Designing a minibinder for a type I restriction modification specificity protein

The starting design is a 66-residue minibinder, a long loop followed by two helices. The helices lie along a helical stretch of the target, a type I restriction modification DNA specificity domain-containing protein from Eubacteriales, and the loop reaches across to neighbouring target loops. Every structure and binding outcome here is computed, not measured.

Target sequence: MKLKEICILKSGFQGKTSEGNNFLQIRLKDVNKDGIIDYSKLESFNSEKLSEKYLLSKDDIILKAKSGDNTAAIIYKELKNTVATSHFIILTVKDKNILDPGYLAMYLNSEYAQQYLKKRAEGSVIPIIKIKALEEFNIKIIDLEKQKELSNIYKLMKKEKILLENLVKTRENQFKVYLRNILD

Starting design: DEYDDLRNDVNENDDLETSPKKGLRYLKLLEDAYKGSPKMQEFYKKLRKYYEKEDKEQLKIYKKNQ

Modelled complex:
């Protein structure tokens, strides 16, 4: 099934901004290579001309389109007045009874999808994925309950990775302090 | 999502009271994430109990040398 048949695809927000707190934006640096969004330090801004069509909702997927990597991230929670920058393509699933948003995010981050995107990237300095290229991508529609099972496993794997990385950091800090106490 | 807030949770300057508490919390979160998988849940529970014991001993040594 082509993504254009089951998703609405649009570019992220592009427009005039000023200093202020009315809106938040997700930038490339706010999304890591595992597709995890850091909501804690999103840039705030004002804009008089921001269309509601740019506002992100729960279960939207944002894909890095004007970037050295094409990582996808899913919006797991309700957001207020939050957009993605124009460096992203935003995907919204039309019918969640056919395609699970978590499955779509997982699928877009797969080696298969990433190879497709790399082949379709255009430009000399920073590769750009056009919406048309993403619309033509074929996603395999499997049983919905299996999609949800795989999506849950994928989410668990990402959660486990960040928790284990943090655990390693705490153990390194503890050894550093312990060693300092002995060698002083 | 809960893990979205964890990316910068560990500070390189955390001390021997703070770092162990964060580490034990991460192990408890891992244990809870595996409630549907008894083997993995038990693995993380055992690891958490082991670290809890080791961390108390390390903290005693550290405070004694202060």
């Amino acid at each position: 099934m082509k993504l254009k048949e089951i998703c609405i695809l649009k570019s992220g927000f592009q427009g005039k901004t000023s200093e202020g707190n009315n809106f938040l934006q997700i930038r490339l640096k706010d999304v890591n290579k595992d597709g995890i969004i850091d909501y804690s330090k999103l840039e705030s801004f004002n804009s008089e001309k921001l269309s509601e069509k740019y506002l992100l909702s729960k279960d939207d997927i944002i894909l890095k389109a004007k970037s050295g990597d094409n990582t996808a991230a899913i919006i797991y929670k309700e957001l207020k007045n939050t957009v993605a920058t124009s460096h992203f393509i935003i995907l919204t699933v039309k019918d969640k009874n056919i395609l699970d948003p978590g499955y779509l995010a997982m699928y877009l981050n797969s080696e298969y999808a990433q190879q497709y995107l790399k082949k379709r990237a255009e430009g000399s300095v920073i590769p750009i994925i056009k919406i048309k290229a993403l619309e033509e991508f074929n996603i395999k529609i499997i049983d919905l309950e299996k999609q949800k099972e795989l999506s849950n496993i994928y989410k668990l794997m990402k959660k486990e990775k960040i928790l284990l990385e943090n655990l390693v950091k705490t153990r390194e800090n503890q050894f550093k302090v312990y060693l300092r106490n002995i060698l002083d | 999502d809960e893990y979205d807030d964890l990316r910068n949770d560990v500070n390189e300057n955390d001390d021997l009271e703070t770092s162990p508490k964060k580490g034990l919390r991460y192990l408890k979160l891992l244990e809870d994430a595996y409630k549907g998988s008894p083997k993995m849940q038990e693995f993380y529970k055992k690891l958490r109990k082991y670290y809890e014991k080791e961390d108390k001993e390390q903290l005693k040594i550290y405070k004694k040398n202060q």

Each variant is made from the working design, the best so far, and compared with it. Edited positions always belong to the binder.

The first variant is L6D/I61L. Loop residue L6 rests on the target's I162 and L163, its backbone hydrogen-bonding to N166, while I61 in the second helix has no steady contact. Is predicted binding gained or reduced? Greatly reduced, and the variant cannot be placed reliably on the target. A charged aspartate on a hydrophobic patch is the likely cause, though neither edit is tested alone.

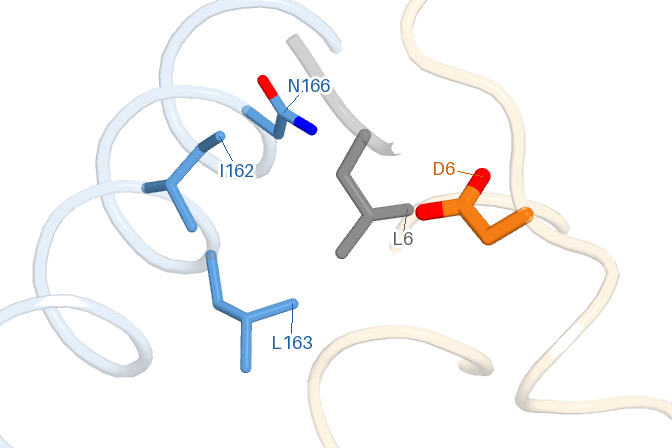
L6D overlaid on the earlier pose near target I162, L163 and N166, with the old side chain gray, the new one orange and target residues blue. The close-ups each come from a single predicted structure, whose polar contacts are dashed; the description keeps to bonds found in a majority of the models.

Y3, also in the loop, lies against the target's I36, Y76 and K159. Is Y3F a predicted improvement or a regression? An improvement, and it becomes the working design. F3 keeps those contacts and adds the target's K155, K158 and I162. Without its hydroxyl, the ring probably settles better among hydrophobic residues and lysine stems. Nearby, the salt bridge to target K155 passes from the binder's D1 to E2, and D4 gains one to target K77.

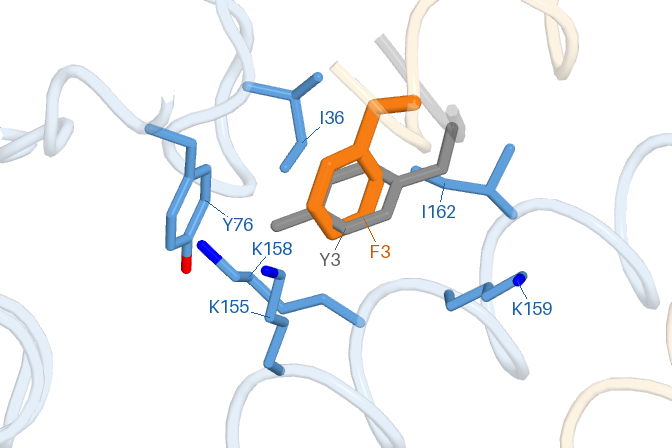
Y3F among target I36, Y76, K155, K158, K159 and I162.

D1, at the binder's tip, now leans on the target's Y76. What is the predicted effect of D1G on binding? Negative. Glycine makes no lasting contact, and removing an acid may also weaken attraction to this lysine-rich region.

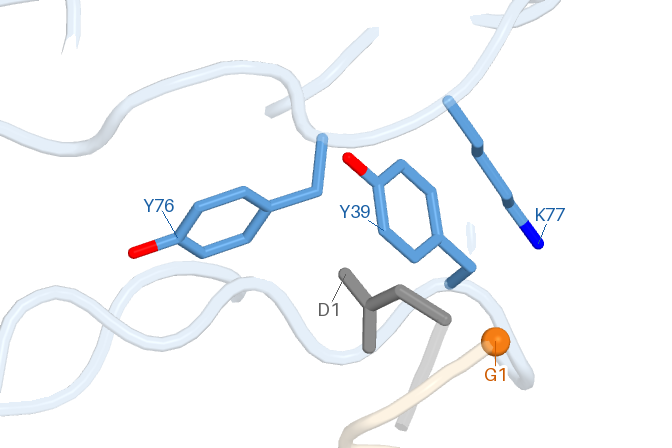
D1G near target Y39, Y76 and K77.

S19A/P20I alters the first helix, where S19 grazes the target's N173, Q174 and V177, and P20 sits against Q174. Is the result predicted to be a worse binder? No, a better one, and both edits are kept. A19 brushes the target's T170 and Q174, I20 still meets Q174, and the binder's Q58 and Y62 regain contacts with Q174 and V177. Both new residues may suit a helix better, but their contributions cannot be separated.

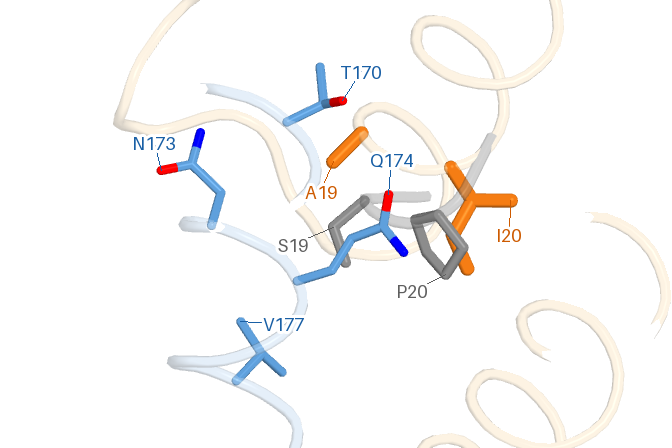
S19A/P20I beside target T170, N173, Q174 and V177.

Q58, in the second helix, hydrogen-bonds to the target's Q174. Does Q58M gain or reduce predicted binding? Neither; it is about unchanged, so Q58 stays. Methionine lies against the target's Y178 instead, and this hydrophobic contact may offset the lost bond.

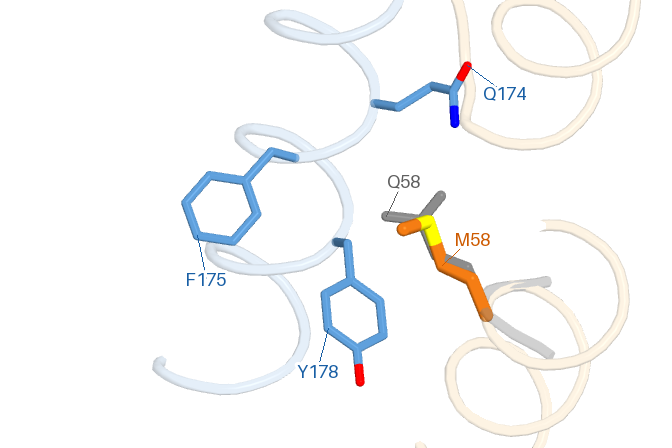
Q58M near target Q174, F175 and Y178.

Loop residue R7 touches the target's I36, I37, D38 and I162 and hydrogen-bonds to the backbone of I37. Does R7L improve on the working design or fall behind it? It is a predicted improvement and is carried forward. Leucine touches only I36 and D38, but the binder's F3 recovers a contact with target I162 that had lapsed. A compact hydrophobic side chain seems to fit this corner better than a long charged one.

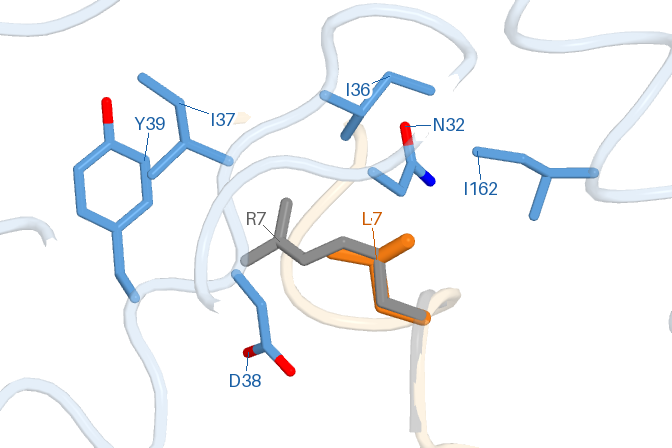
R7L beside target I36, I37, D38 and I162.

D9, further along the loop, only skims the target's N166. How is D9F expected to affect binding? Very negatively. The ring reaches the target's K169, but the binder's N8 loses a hydrogen bond to target S40. The bulk may displace the loop, and an acid may simply suit the neighbourhood of K169 better.

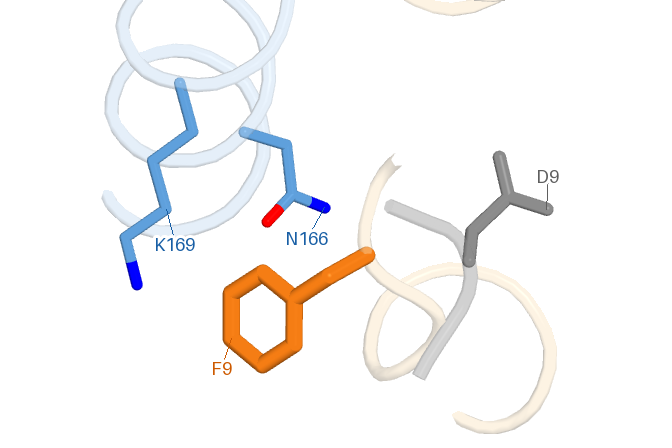
D9F near target N166 and K169.

L30K/Y62E changes both helices. L30 nestles against the target's E160, L163 and L164, and Y62 against V177 and N181. Is this binder predicted to be worse than the working design? Yes, far worse, with no dependable bound arrangement. Both edits put charge on partly hydrophobic surface, and either could be responsible.

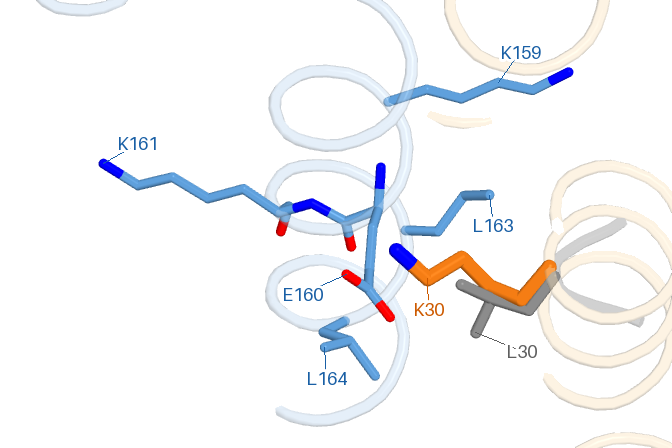
L30K overlaid on the earlier pose near target E160, L163 and L164.

Y26Q/A33G falls in the first helix, where Y26 covers the target's L163, N166 and T170, and A33 just reaches L156. Is modelled binding gained or reduced? Reduced. Q26 still touches L163 and N166 and forms hydrogen bonds to T170 and the backbone of L167, while G33 stays marginal. The new bonds may not repay the lost aromatic surface, or glycine may loosen the helix.

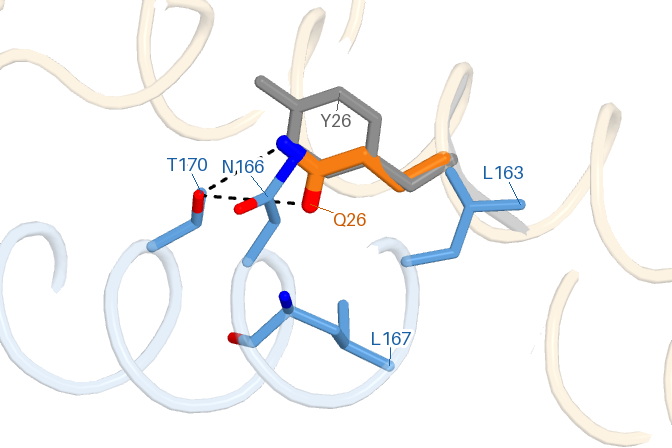
Y26Q against target L163, N166, L167 and T170.

In L16I/D55F, the outgoing L16 contacts the target's Q174, while D55, in the second helix, forms a salt bridge with R171 and a hydrogen bond with Q174. Is the pair a predicted improvement or a regression? A regression. I16 only grazes V177, F55 lies against R171 without either polar bond, and the binder's Q58 also lets go of Q174. Breaking this polar network is a plausible cause, though two edits are in play.

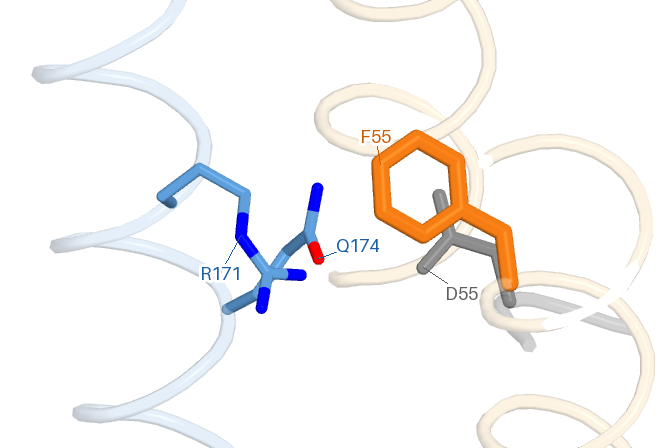
D55F beside target R171 and Q174.

Back in the loop, E2 forms salt bridges with the target's K155 and K159. What is the computed effect of E2Q? Negative. Glutamine is similar in size but neutral, and keeps only a faint touch on K159, which suggests that the charge matters.

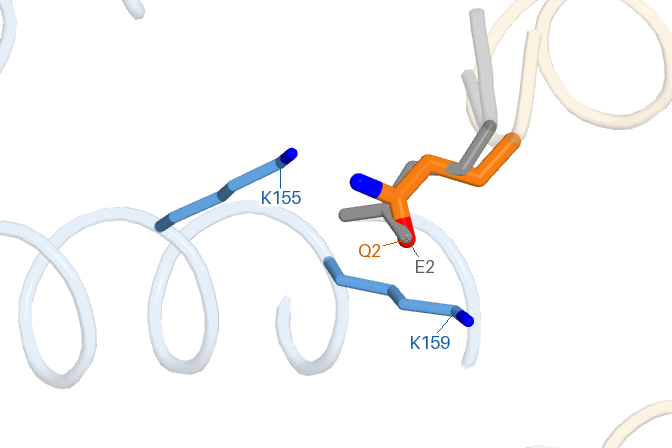
E2Q near target K155 and K159.

E2K places a positive charge at the same spot, opposite those two lysines. Is the binder predicted to be worse for it? Yes. K2 finds no stable partner, and the binder's F3 loses target Y76. Both replacements give up the salt bridges, so this position appears to want an acid.

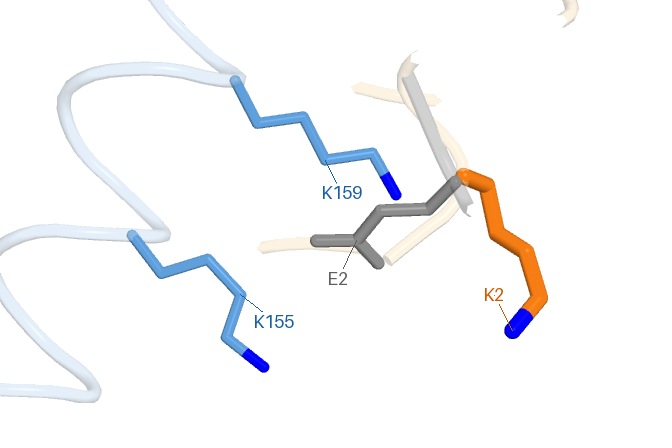
E2K near target K155 and K159.

Y50, in the second helix, has no regular contact with the target. Is predicted binding gained or reduced with Y50K? Gained, and the edit joins the working design. K50 makes no steady contact either. Elsewhere, the binder's L16, Y26 and N65 pick up target Y178, L167 and N181 respectively, while Y51 leaves L167. The effect seems indirect, and the contacts do not reveal its cause.

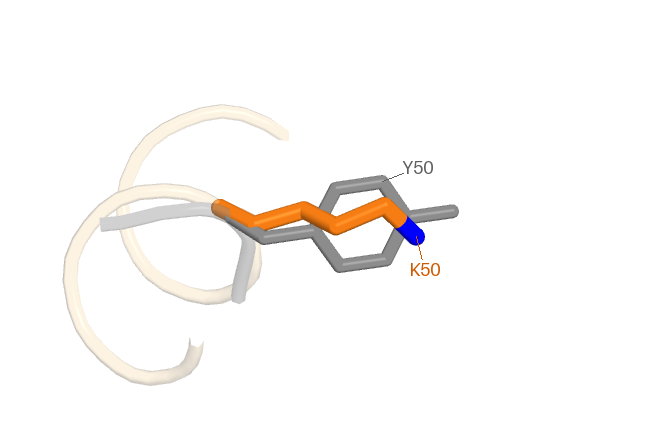
Y50K, with no target residue close enough to draw.

G23, in the first helix, lightly touches the target's L167 and T170. Is G23L modelled as an improvement or a regression? A large regression. Leucine contacts L167, T170 and R171, but the binder's L6, L16 and A19 lose target I162, Y178 and Q174 respectively. The larger side chain probably wedges the helices apart.

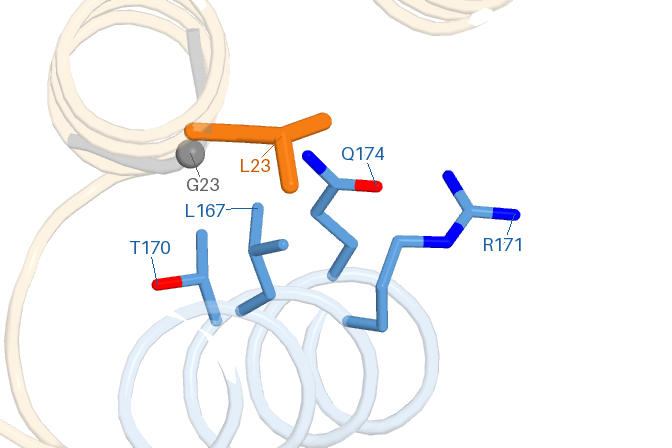
G23L facing target L167, T170, R171 and Q174.

L16 now rests against the target's Q174 and Y178. What does L16I alone do to predicted binding? Very little; the effect is neutral and L16 stays. Isoleucine retains Y178, so either side chain seems acceptable. This points to D55F as the costlier half of the earlier pair, although the working design has since changed.

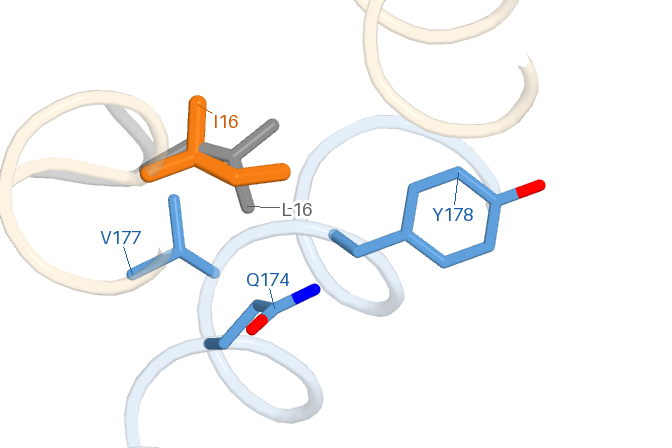
L16I near target Q174, V177 and Y178.

L27, in the first helix, sits on the target's L167. Is the binder expected to be worse after L27F? Yes. Phenylalanine keeps that contact and a few others appear, but the binder's L16, A19 and L30 lose target Y178, Q174 and L164 respectively. The ring likely shifts the helix out of its best fit.

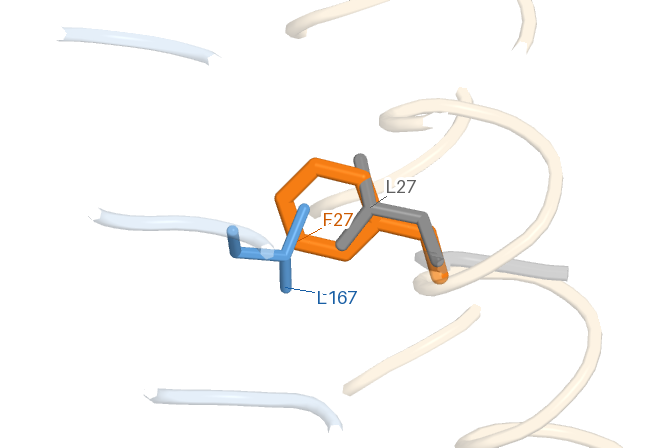
L27F against target L167.

The best design overall carries Y3F/R7L/S19A/P20I/Y50K. It is predicted to bind far better than the start, with a confidently modelled interface.

Final design: DEFDDLLNDVNENDDLETAIKKGLRYLKLLEDAYKGSPKMQEFYKKLRKKYEKEDKEQLKIYKKNQ

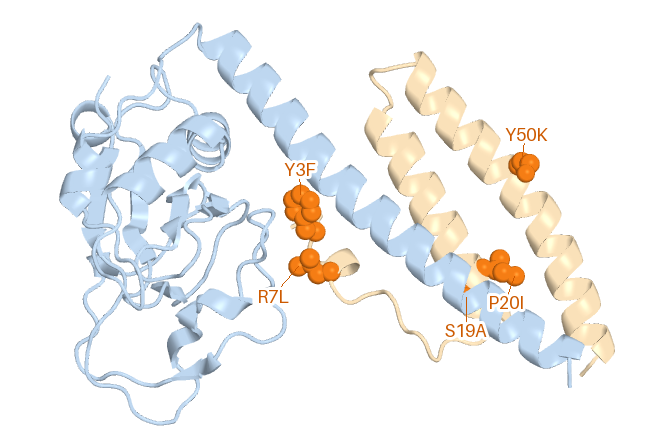
The final complex, with the target pale blue, the binder pale orange and side chains that differ from the start as orange spheres.

The predictions favor a binder that covers the target's hydrophobic strip, I162, L163, L164 and L167, with L6, Y26, L27 and L30, and meets the patch around target I36 with phenylalanine at 3 and leucine at 7. They favor acids facing basic residues, E2 for target K155 and K159 and probably D55 for R171, along with aspartate at 1 and 9. Near target Q174, V177 and Y178, the preferred design uses L16, A19, I20, Q58 and Y62, with isoleucine tolerated at 16 and methionine at 58. Away from the contact surface, lysine is favored over tyrosine at 50. The things to avoid are removing the acid at 2, adding bulk at 9, 23 or 27 and, judging from paired edits, putting charge on the hydrophobic contacts.